Design review of a nanobody against a Methylobacteriaceae plasmid stabilization protein

The starting design was a 123-residue nanobody (VHH) that could not be placed with confidence on its target, a plasmid stabilization protein from Methylobacteriaceae. All structures and binding outcomes here were computed, and none was measured.

Target sequence, possibly one domain of the protein: MNKTLVFTSGAGRAFWKLPAEVQETLNQKLFLYGLTGEGDVKRLVGVNALRLRDGEYRIVFEESATALTIVAVGHRRSIYR

Starting nanobody: QWQLVESGGGLVQAGGSLRLSCTASGFAINLVPMGWYRQTAGNEREWVAFILKNGRTVYADSVKGRFTISRDNAKNTVYLQMNSLKPEDTAVYYCAAQVFGSGTFNASNVHYWGQGTPVTVSS

Co-folded model of the target and the binder:
């Protein structure tokens, strides 16, 4: 599985605001998930989306055969609202 | 400018071994995931093995137990040790670097590729 990461504009802006170390850790985990399927990933109820956890941070994304589309990024207390 | 140069491919009998090398220039190999893909005629490239920034290694199921990826940061070189080779391993092998993309709204992973080194495993 070799998947392209694509960020929505809002998710991209949120991602760039994270500390550089967090950006790097999340990027590595997204790469590993796209390559192997490994990661702390759960399907969200009621929507066609998944959530990847990294400590206090979350990434919400949609998965297709060719891409992971990142729709939200943030701290666990604020990412949904 | 980032460049990757593969070497070590060749013809080998089934059950044999080869060691591929990939020397990088323009960046340090321990700063990004580094790995190998392979491609047979008429097919898409498939991943084979990666070594992550922290040194963790991951392998495709088809090569687990037979292939080992490693790196030598002083030589800026990634290796793929291929043991117990099978005819199915015949392919062009590409070194790859996985770089998290540029651009604010289209940030995505970017692959840099070498030219490839052909491996033929005869029965």
């Amino acid at each position: 599985m070799n998947k392209t990461l694509v960020f929505t504009s809002g998710a991209g802006r949120a991602f760039w605001k994270l500390p550089a170390e967090v950006q790097e850790t999340l990027n590595q985990k997204l790469f590993l998930y796209g390559l192997t399927g490994e990661g702390d990933v759960k399907r969200l109820v009621g929507v066609n989306a998944l959530r990847l956890r990294d400590g206090e941070y979350r990434i919400v994304f949609e998965e297709s055969a060719t891409a992971l589309t990142i729709v939200a990024v943030g701290h666990r207390r604020s990412i949904y609202r | 400018q980032w460049q990757l140069v593969e070497s070590g491919g060749g013809l080998v009998q089934a059950g044999g071994s080869l060691r591929l090398s990939c020397t990088a220039s323009g960046f340090a190999i321990n700063l990004v995931p580094m790995g190998w893909y392979r491609q047979t005629a008429g097919n898409e490239r498939e991943w084979v093995a990666f070594i992550l920034k922290n040194g963790r290694t991951v392998y495709a199921d088809s090569v687990k137990g037979r292939f080992t990826i490693s790196r030598d940061n002083a030589k800026n070189t990634v290796y793929l040790q291929m043991n117990s080779l099978k005819p199915e391993d015949t392919a062009v092998y590409y070194c790859a670097a996985q770089v998290f993309g540029s651009g604010t709204f289209n940030a995505s992973n970017v692959h840099y590729w070498g030219q490839g080194t052909p491996v033929t495993v005869s029965s």

Residues are numbered sequentially along each chain, without an antibody numbering scheme. Each variant was made from the parent sequence, meaning the best design up to that point. All swaps were in the nanobody, and target residues are always labelled as such.

1. K53S in CDR2, with T104S and N109D in CDR3, ranked lower than the starting design. The swaps removed a positive charge and added a negative one, but neither design had a reliable placement, so no contact could explain the result. The starting design remained the parent sequence.

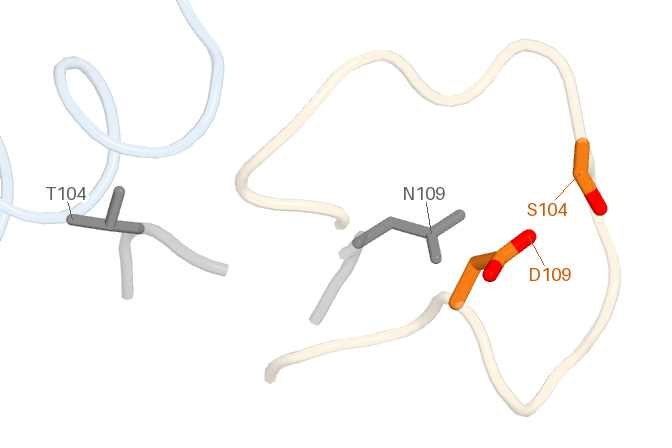
N109D and T104S, with the old binder overlaid on the new pose, old side chains in gray, new ones in orange, and no target residue (otherwise blue) near enough to draw. Dashes in these pictures mark polar contacts in a single prediction; some don't hold up in repeat predictions, and the text doesn't count them.

2. The variant with Q98H, S108R and N109S in CDR3 was predicted to bind better and was carried forward. The nanobody now had a defined pose, with H98 against target F31 and R108 against target V6. S109 rested on target L5 and hydrogen-bonded to its backbone, including a main-chain pairing. This suggested that CDR3 had settled along the edge of a target strand, although no single swap could be credited.

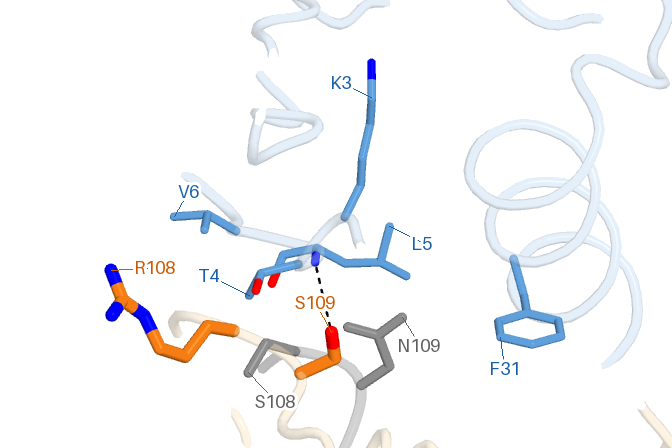
N109S and S108R with target K3, T4, L5, V6 and F31.

3. Combining L52F and R56E in CDR2 with R108Y in CDR3 lowered the ranking, and the variant was dropped. In the parent sequence, L52 lay against target Q28, F31 and L32, R56 formed a salt bridge with target E38, and R108 touched target V6. The variant's placement was uncertain. Putting an acid opposite target E38 was one plausible cause, as was the extra bulk at position 52.

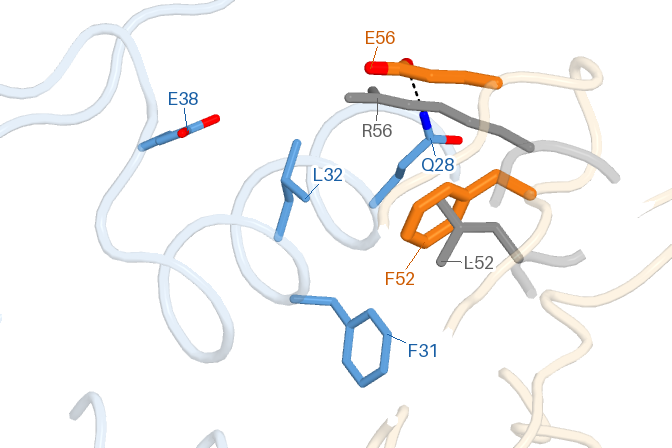
L52F and R56E with target Q28, F31, L32 and E38.

4. R108S and S109N, which restored two starting CDR3 residues, were predicted to destabilize the complex and were not kept. S108 lost the packing on target V6. N109 still hydrogen-bonded to the backbone of target L5, but the main-chain pairing there disappeared, as did that between A107 and target F7. One or both replaced residues apparently helped align the loop with the strand.

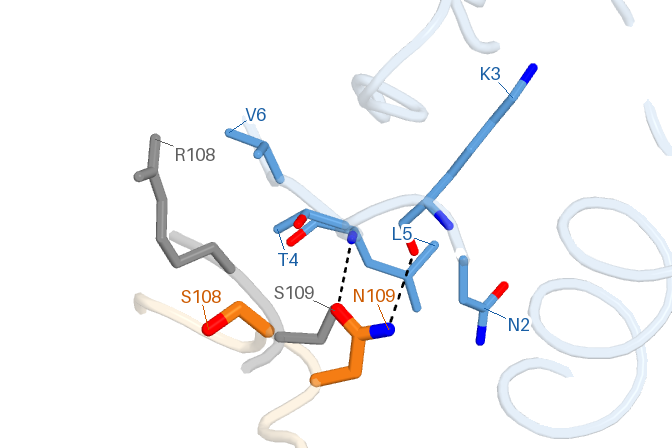
S109N and R108S beside target residues N2 through V6.

5. With R56H in CDR2 and G103V and S109R in CDR3, the design ranked far lower and was discarded. It no longer had a dependable pose, whereas the parent sequence had paired R56 with target E38 and S109 with target L5, while G103 grazed target W16. Arginine may have been too large at position 109, but the three effects could not be separated.

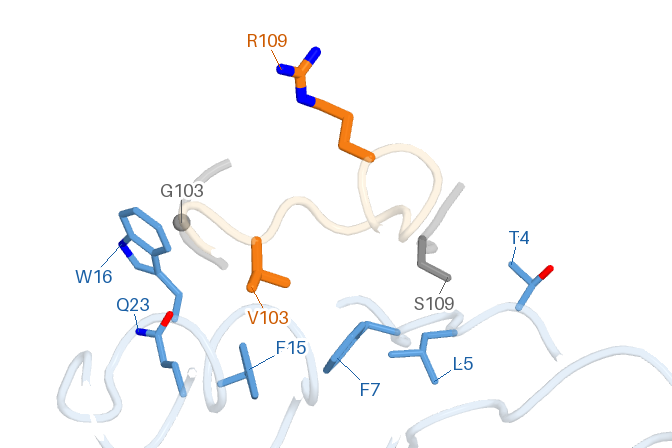
G103V and S109R with target L5, F7, F15 and W16.

6. S102R alone, in CDR3, was predicted to stabilize the complex and joined the parent sequence. Serine had only brushed target W16 and Q23. Arginine packed against target W16, and the nanobody's F100 gained contact with the same residue. Arginine's long chain and flat, charged end suit a tryptophan face, which probably accounted for the gain.

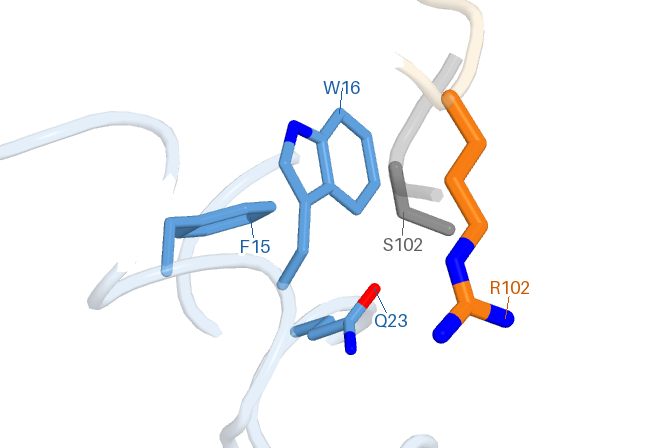
S102R with target F15, W16 and Q23.

7. The variant carrying F105Y, R108S and S109D in CDR3 was predicted to bind worse and was set aside. Neither aromatic residue at position 105 made a lasting contact. S108 gave up the arginine's packing on target T4 and V6, and D109 lost the main-chain pairing with target L5. The pose shifted and F100 left target W16, consistent with a disturbed fit along the strand.

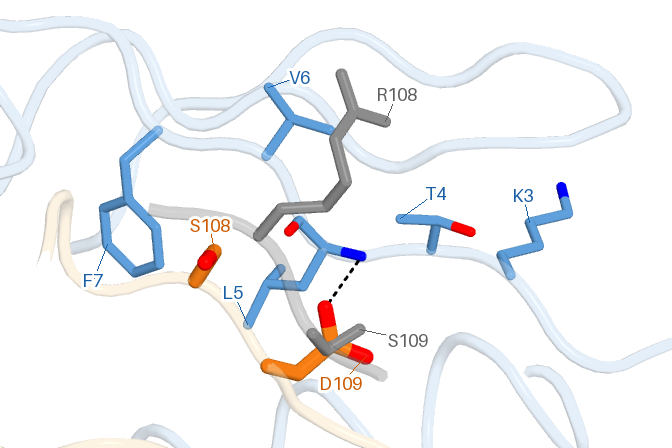
S109D and R108S beside target residues K3 through F7.

8. P33A, a single swap in CDR1, ranked lower, so proline stayed. Both residues packed against target F31. Elsewhere, A107 gained packing on target F7 and R108 lost target T4. These changes did not clearly explain the result, though proline's ring may have offered a fuller surface or a stiffer loop.

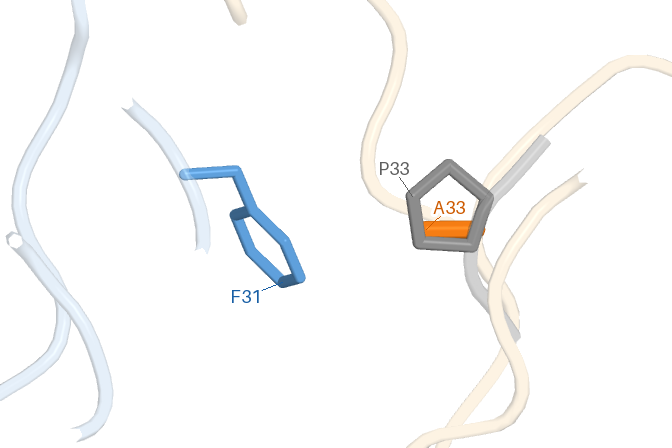
P33A with target F31.

9. R56T in CDR2, together with A107V and R108A in CDR3, worsened predicted binding and was not adopted. V107 kept the main-chain bond to target F7 and reached target W16. However, T56 lost the salt bridge to target E38, and A108 lost target T4 and V6. Removing the arginines likely outweighed any benefit from valine.

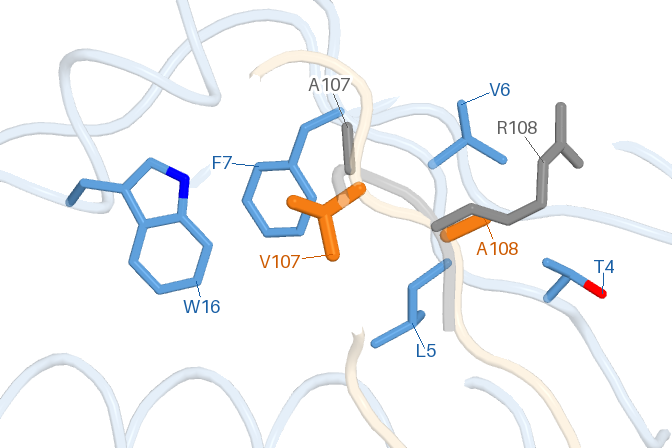
A107V and R108A with target T4, V6, F7 and W16.

10. G101P in CDR3 ranked about the same, leaving the parent sequence unchanged. Proline, like glycine, only skimmed target W16. New contacts from H98 to target L5 and from N106 to the backbone of target S9 brought no net advantage. The loop seemed to tolerate a rigid residue here.

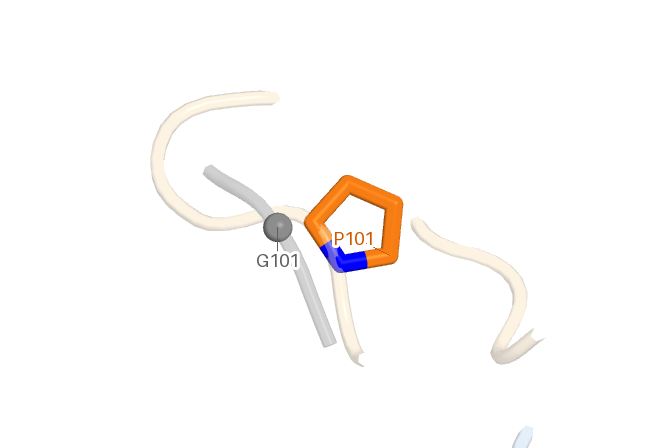
G101P, with no target residue near enough to draw.

11. K53V in CDR2 and the CDR3 swaps R102N and G103D were predicted to destabilize the complex and were dropped. Valine could not keep the salt bridge to target E24, N102 left target W16, and position 103 remained out of steady contact. F100 also lost target W16, and R108 lost target T4 and V6. The cost was probably spread over both loops.

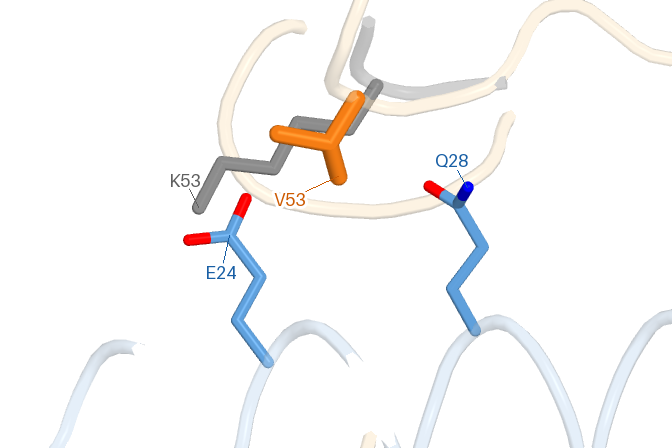
K53V with target E24 and Q28.

12. F100L and A107L in CDR3 ranked higher and entered the parent sequence. L100 kept target F7, F15 and N27 while trading target W16 for target L5. L107 preserved the main-chain bond to target F7 and added packing on target F7 and F15. S109 took over target T4 from R108 and stopped packing on target L5. The leucines may have shared this hydrophobic patch more evenly than phenylalanine and alanine had.

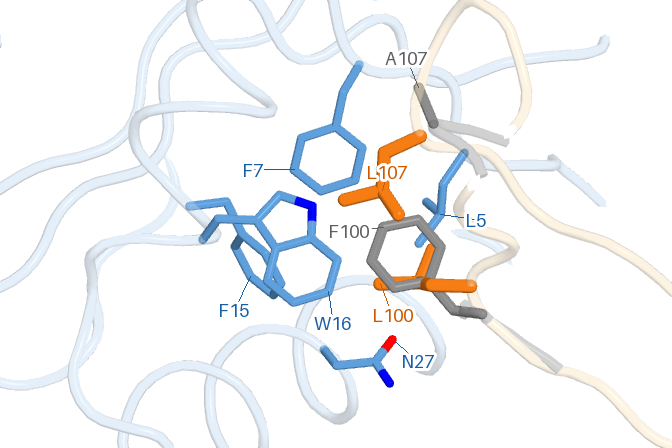
F100L and A107L with target L5, F7, F15, W16 and N27.

13. With L100F, R102S and S109D in CDR3, the nanobody was predicted to bind far worse, so the parent sequence stood. F100 reached target L5 and N27 but missed target F7 and F15. S102 still touched target W16, while D109 lost the hydrogen bonding to target L5. Both the hydrophobic fit and the strand pairing appeared to suffer.

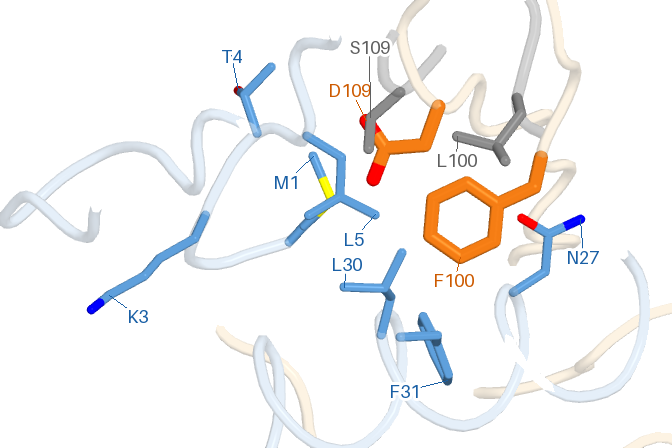
L100F and S109D with target T4, L5, N27 and F31.

14. H98Q and L100F in CDR3 ranked far lower and were discarded. Q98 stayed on target F31 and, like H111, gained a hydrogen bond to target N2, although framework Y37 lost its packing there. F100 lacked leucine's contact with target F15. Phenylalanine had now fared poorly twice alongside L107, suggesting crowding, though it was never tested alone.

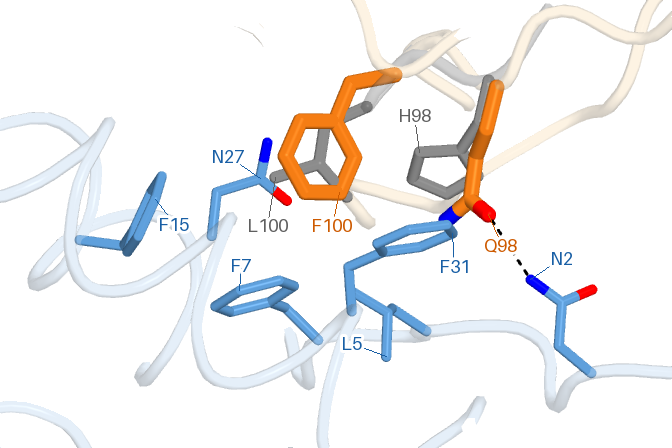
L100F and H98Q with target N2, F7, F15 and F31.

15. K53F in CDR2 and S109M in CDR3 were predicted to destabilize the complex greatly, and neither was kept. F53 exchanged the salt bridge to target E24 for contacts with target T25 and Q28. M109 retained the main-chain pairing with target L5 and reached target F31, but lost serine's additional hydrogen bonding. Added hydrophobic surface apparently could not replace these polar interactions.

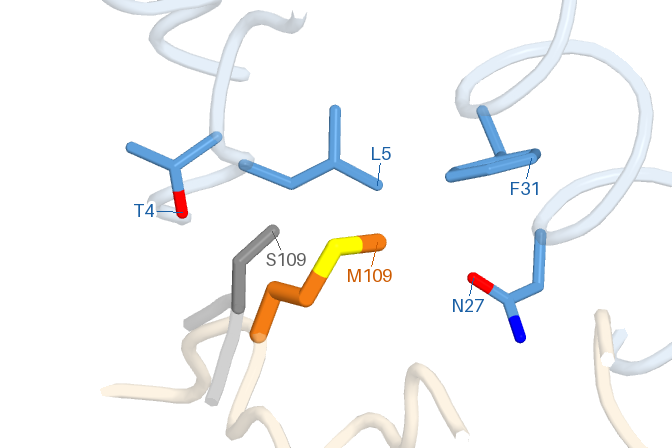
S109M with target T4, L5, N27 and F31.

16. A variant with K53T in CDR2 and N106L and R108E in CDR3 ranked lower and was set aside. T53 hydrogen-bonded to target E24 and Q28 but could not form a salt bridge. L106 lost the packing on target F7 and the hydrogen bond to target S9. E108 still lay on target V6, while R102 left target W16. Any of these losses could have contributed.

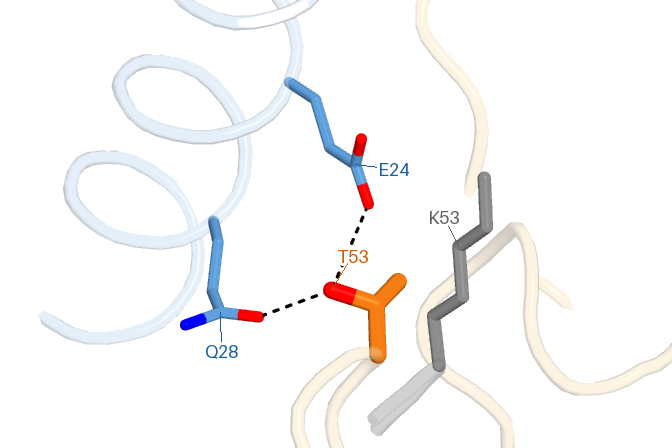
K53T with target E24 and Q28.

17. H98Y, N106P and H111L in CDR3 improved predicted binding and were carried forward. Y98 stayed against target F31, while P106 and L111 made only glancing contacts. The hydrogen bond from position 106 to target S9 disappeared, though F105 now packed there, and S109 replaced L100 against target L5. The contacts offered no clear explanation, but a larger ring at position 98 or a stiffer loop may have helped.

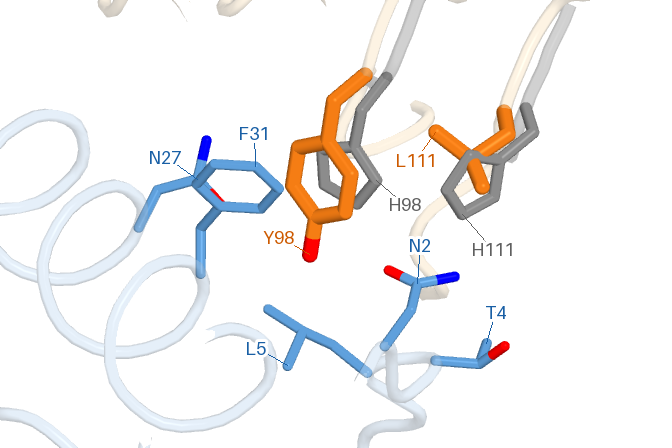
H98Y and H111L with target N2, T4, L5, N27 and F31.

18. V58W in CDR2, with G103W and F105Q in CDR3, ranked far lower and was dropped. W58 gained packing on target L32, T36 and E38, but W103 found no lasting partner and Q105 lost target S9. Y37 and L52 also stopped packing on target N2 and Q28, respectively. The added bulk may have disturbed the existing fit.

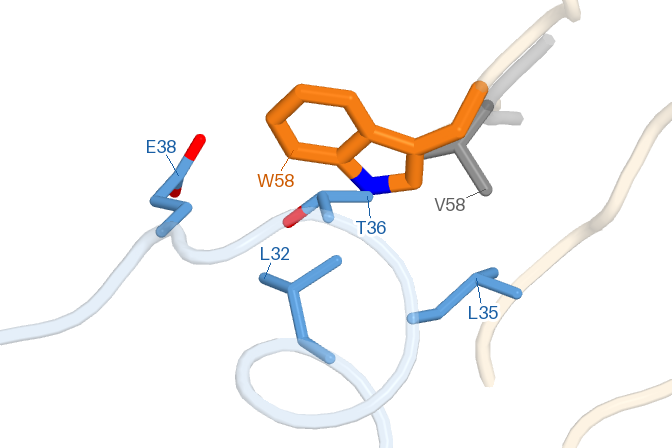
V58W with target L32, L35, T36 and E38.

The best design was variant 17, which ranked far higher than the start and had a confidently predicted interface. It carried Q98Y, F100L, S102R, N106P, A107L, S108R, N109S and H111L, all in CDR3.

Final nanobody: QWQLVESGGGLVQAGGSLRLSCTASGFAINLVPMGWYRQTAGNEREWVAFILKNGRTVYADSVKGRFTISRDNAKNTVYLQMNSLKPEDTAVYYCAAYVLGRGTFPLRSVLYWGQGTPVTVSS

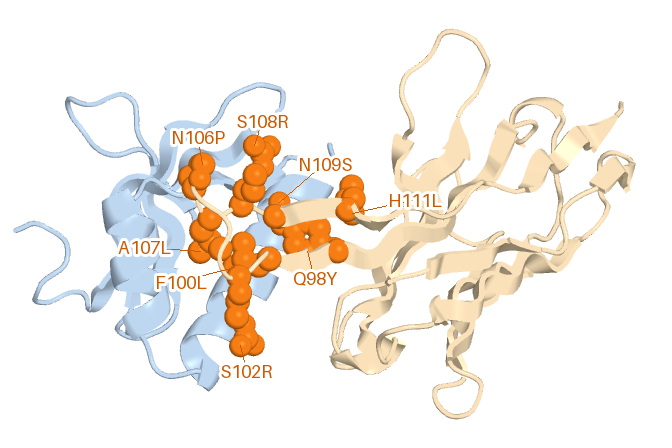
The whole final complex, with the target in pale blue, the nanobody in pale orange, and side chains that differ from the start as orange spheres.

The predictions favored a CDR3 running along the target's strand, with main-chain bonds from L107 to target F7 and from S109 to target L5. They preferred a small hydroxyl side chain at position 109 and arginine at 108, over target V6. Leucines at 100 and 107 together suited target F7 and F15, and arginine at 102, the only gain isolated by a single swap, suited target W16.

On the helical face, the favored design surrounded target F31 with the nonpolar and aromatic side chains of P33, F50, L52 and Y98. Framework W47 covered target L35 and T36, and Y37 met target N2. Positive charges at 53 and 56 paired with target E24 and E38.

The predictions argued against removing those charges, replacing R108, putting larger or acidic residues at 109, or restoring F100 beside L107, although that evidence came from combined swaps. Alanine at 33 was disfavored on its own. New contacts generally did not make up for a lost salt bridge or weakened strand pairing.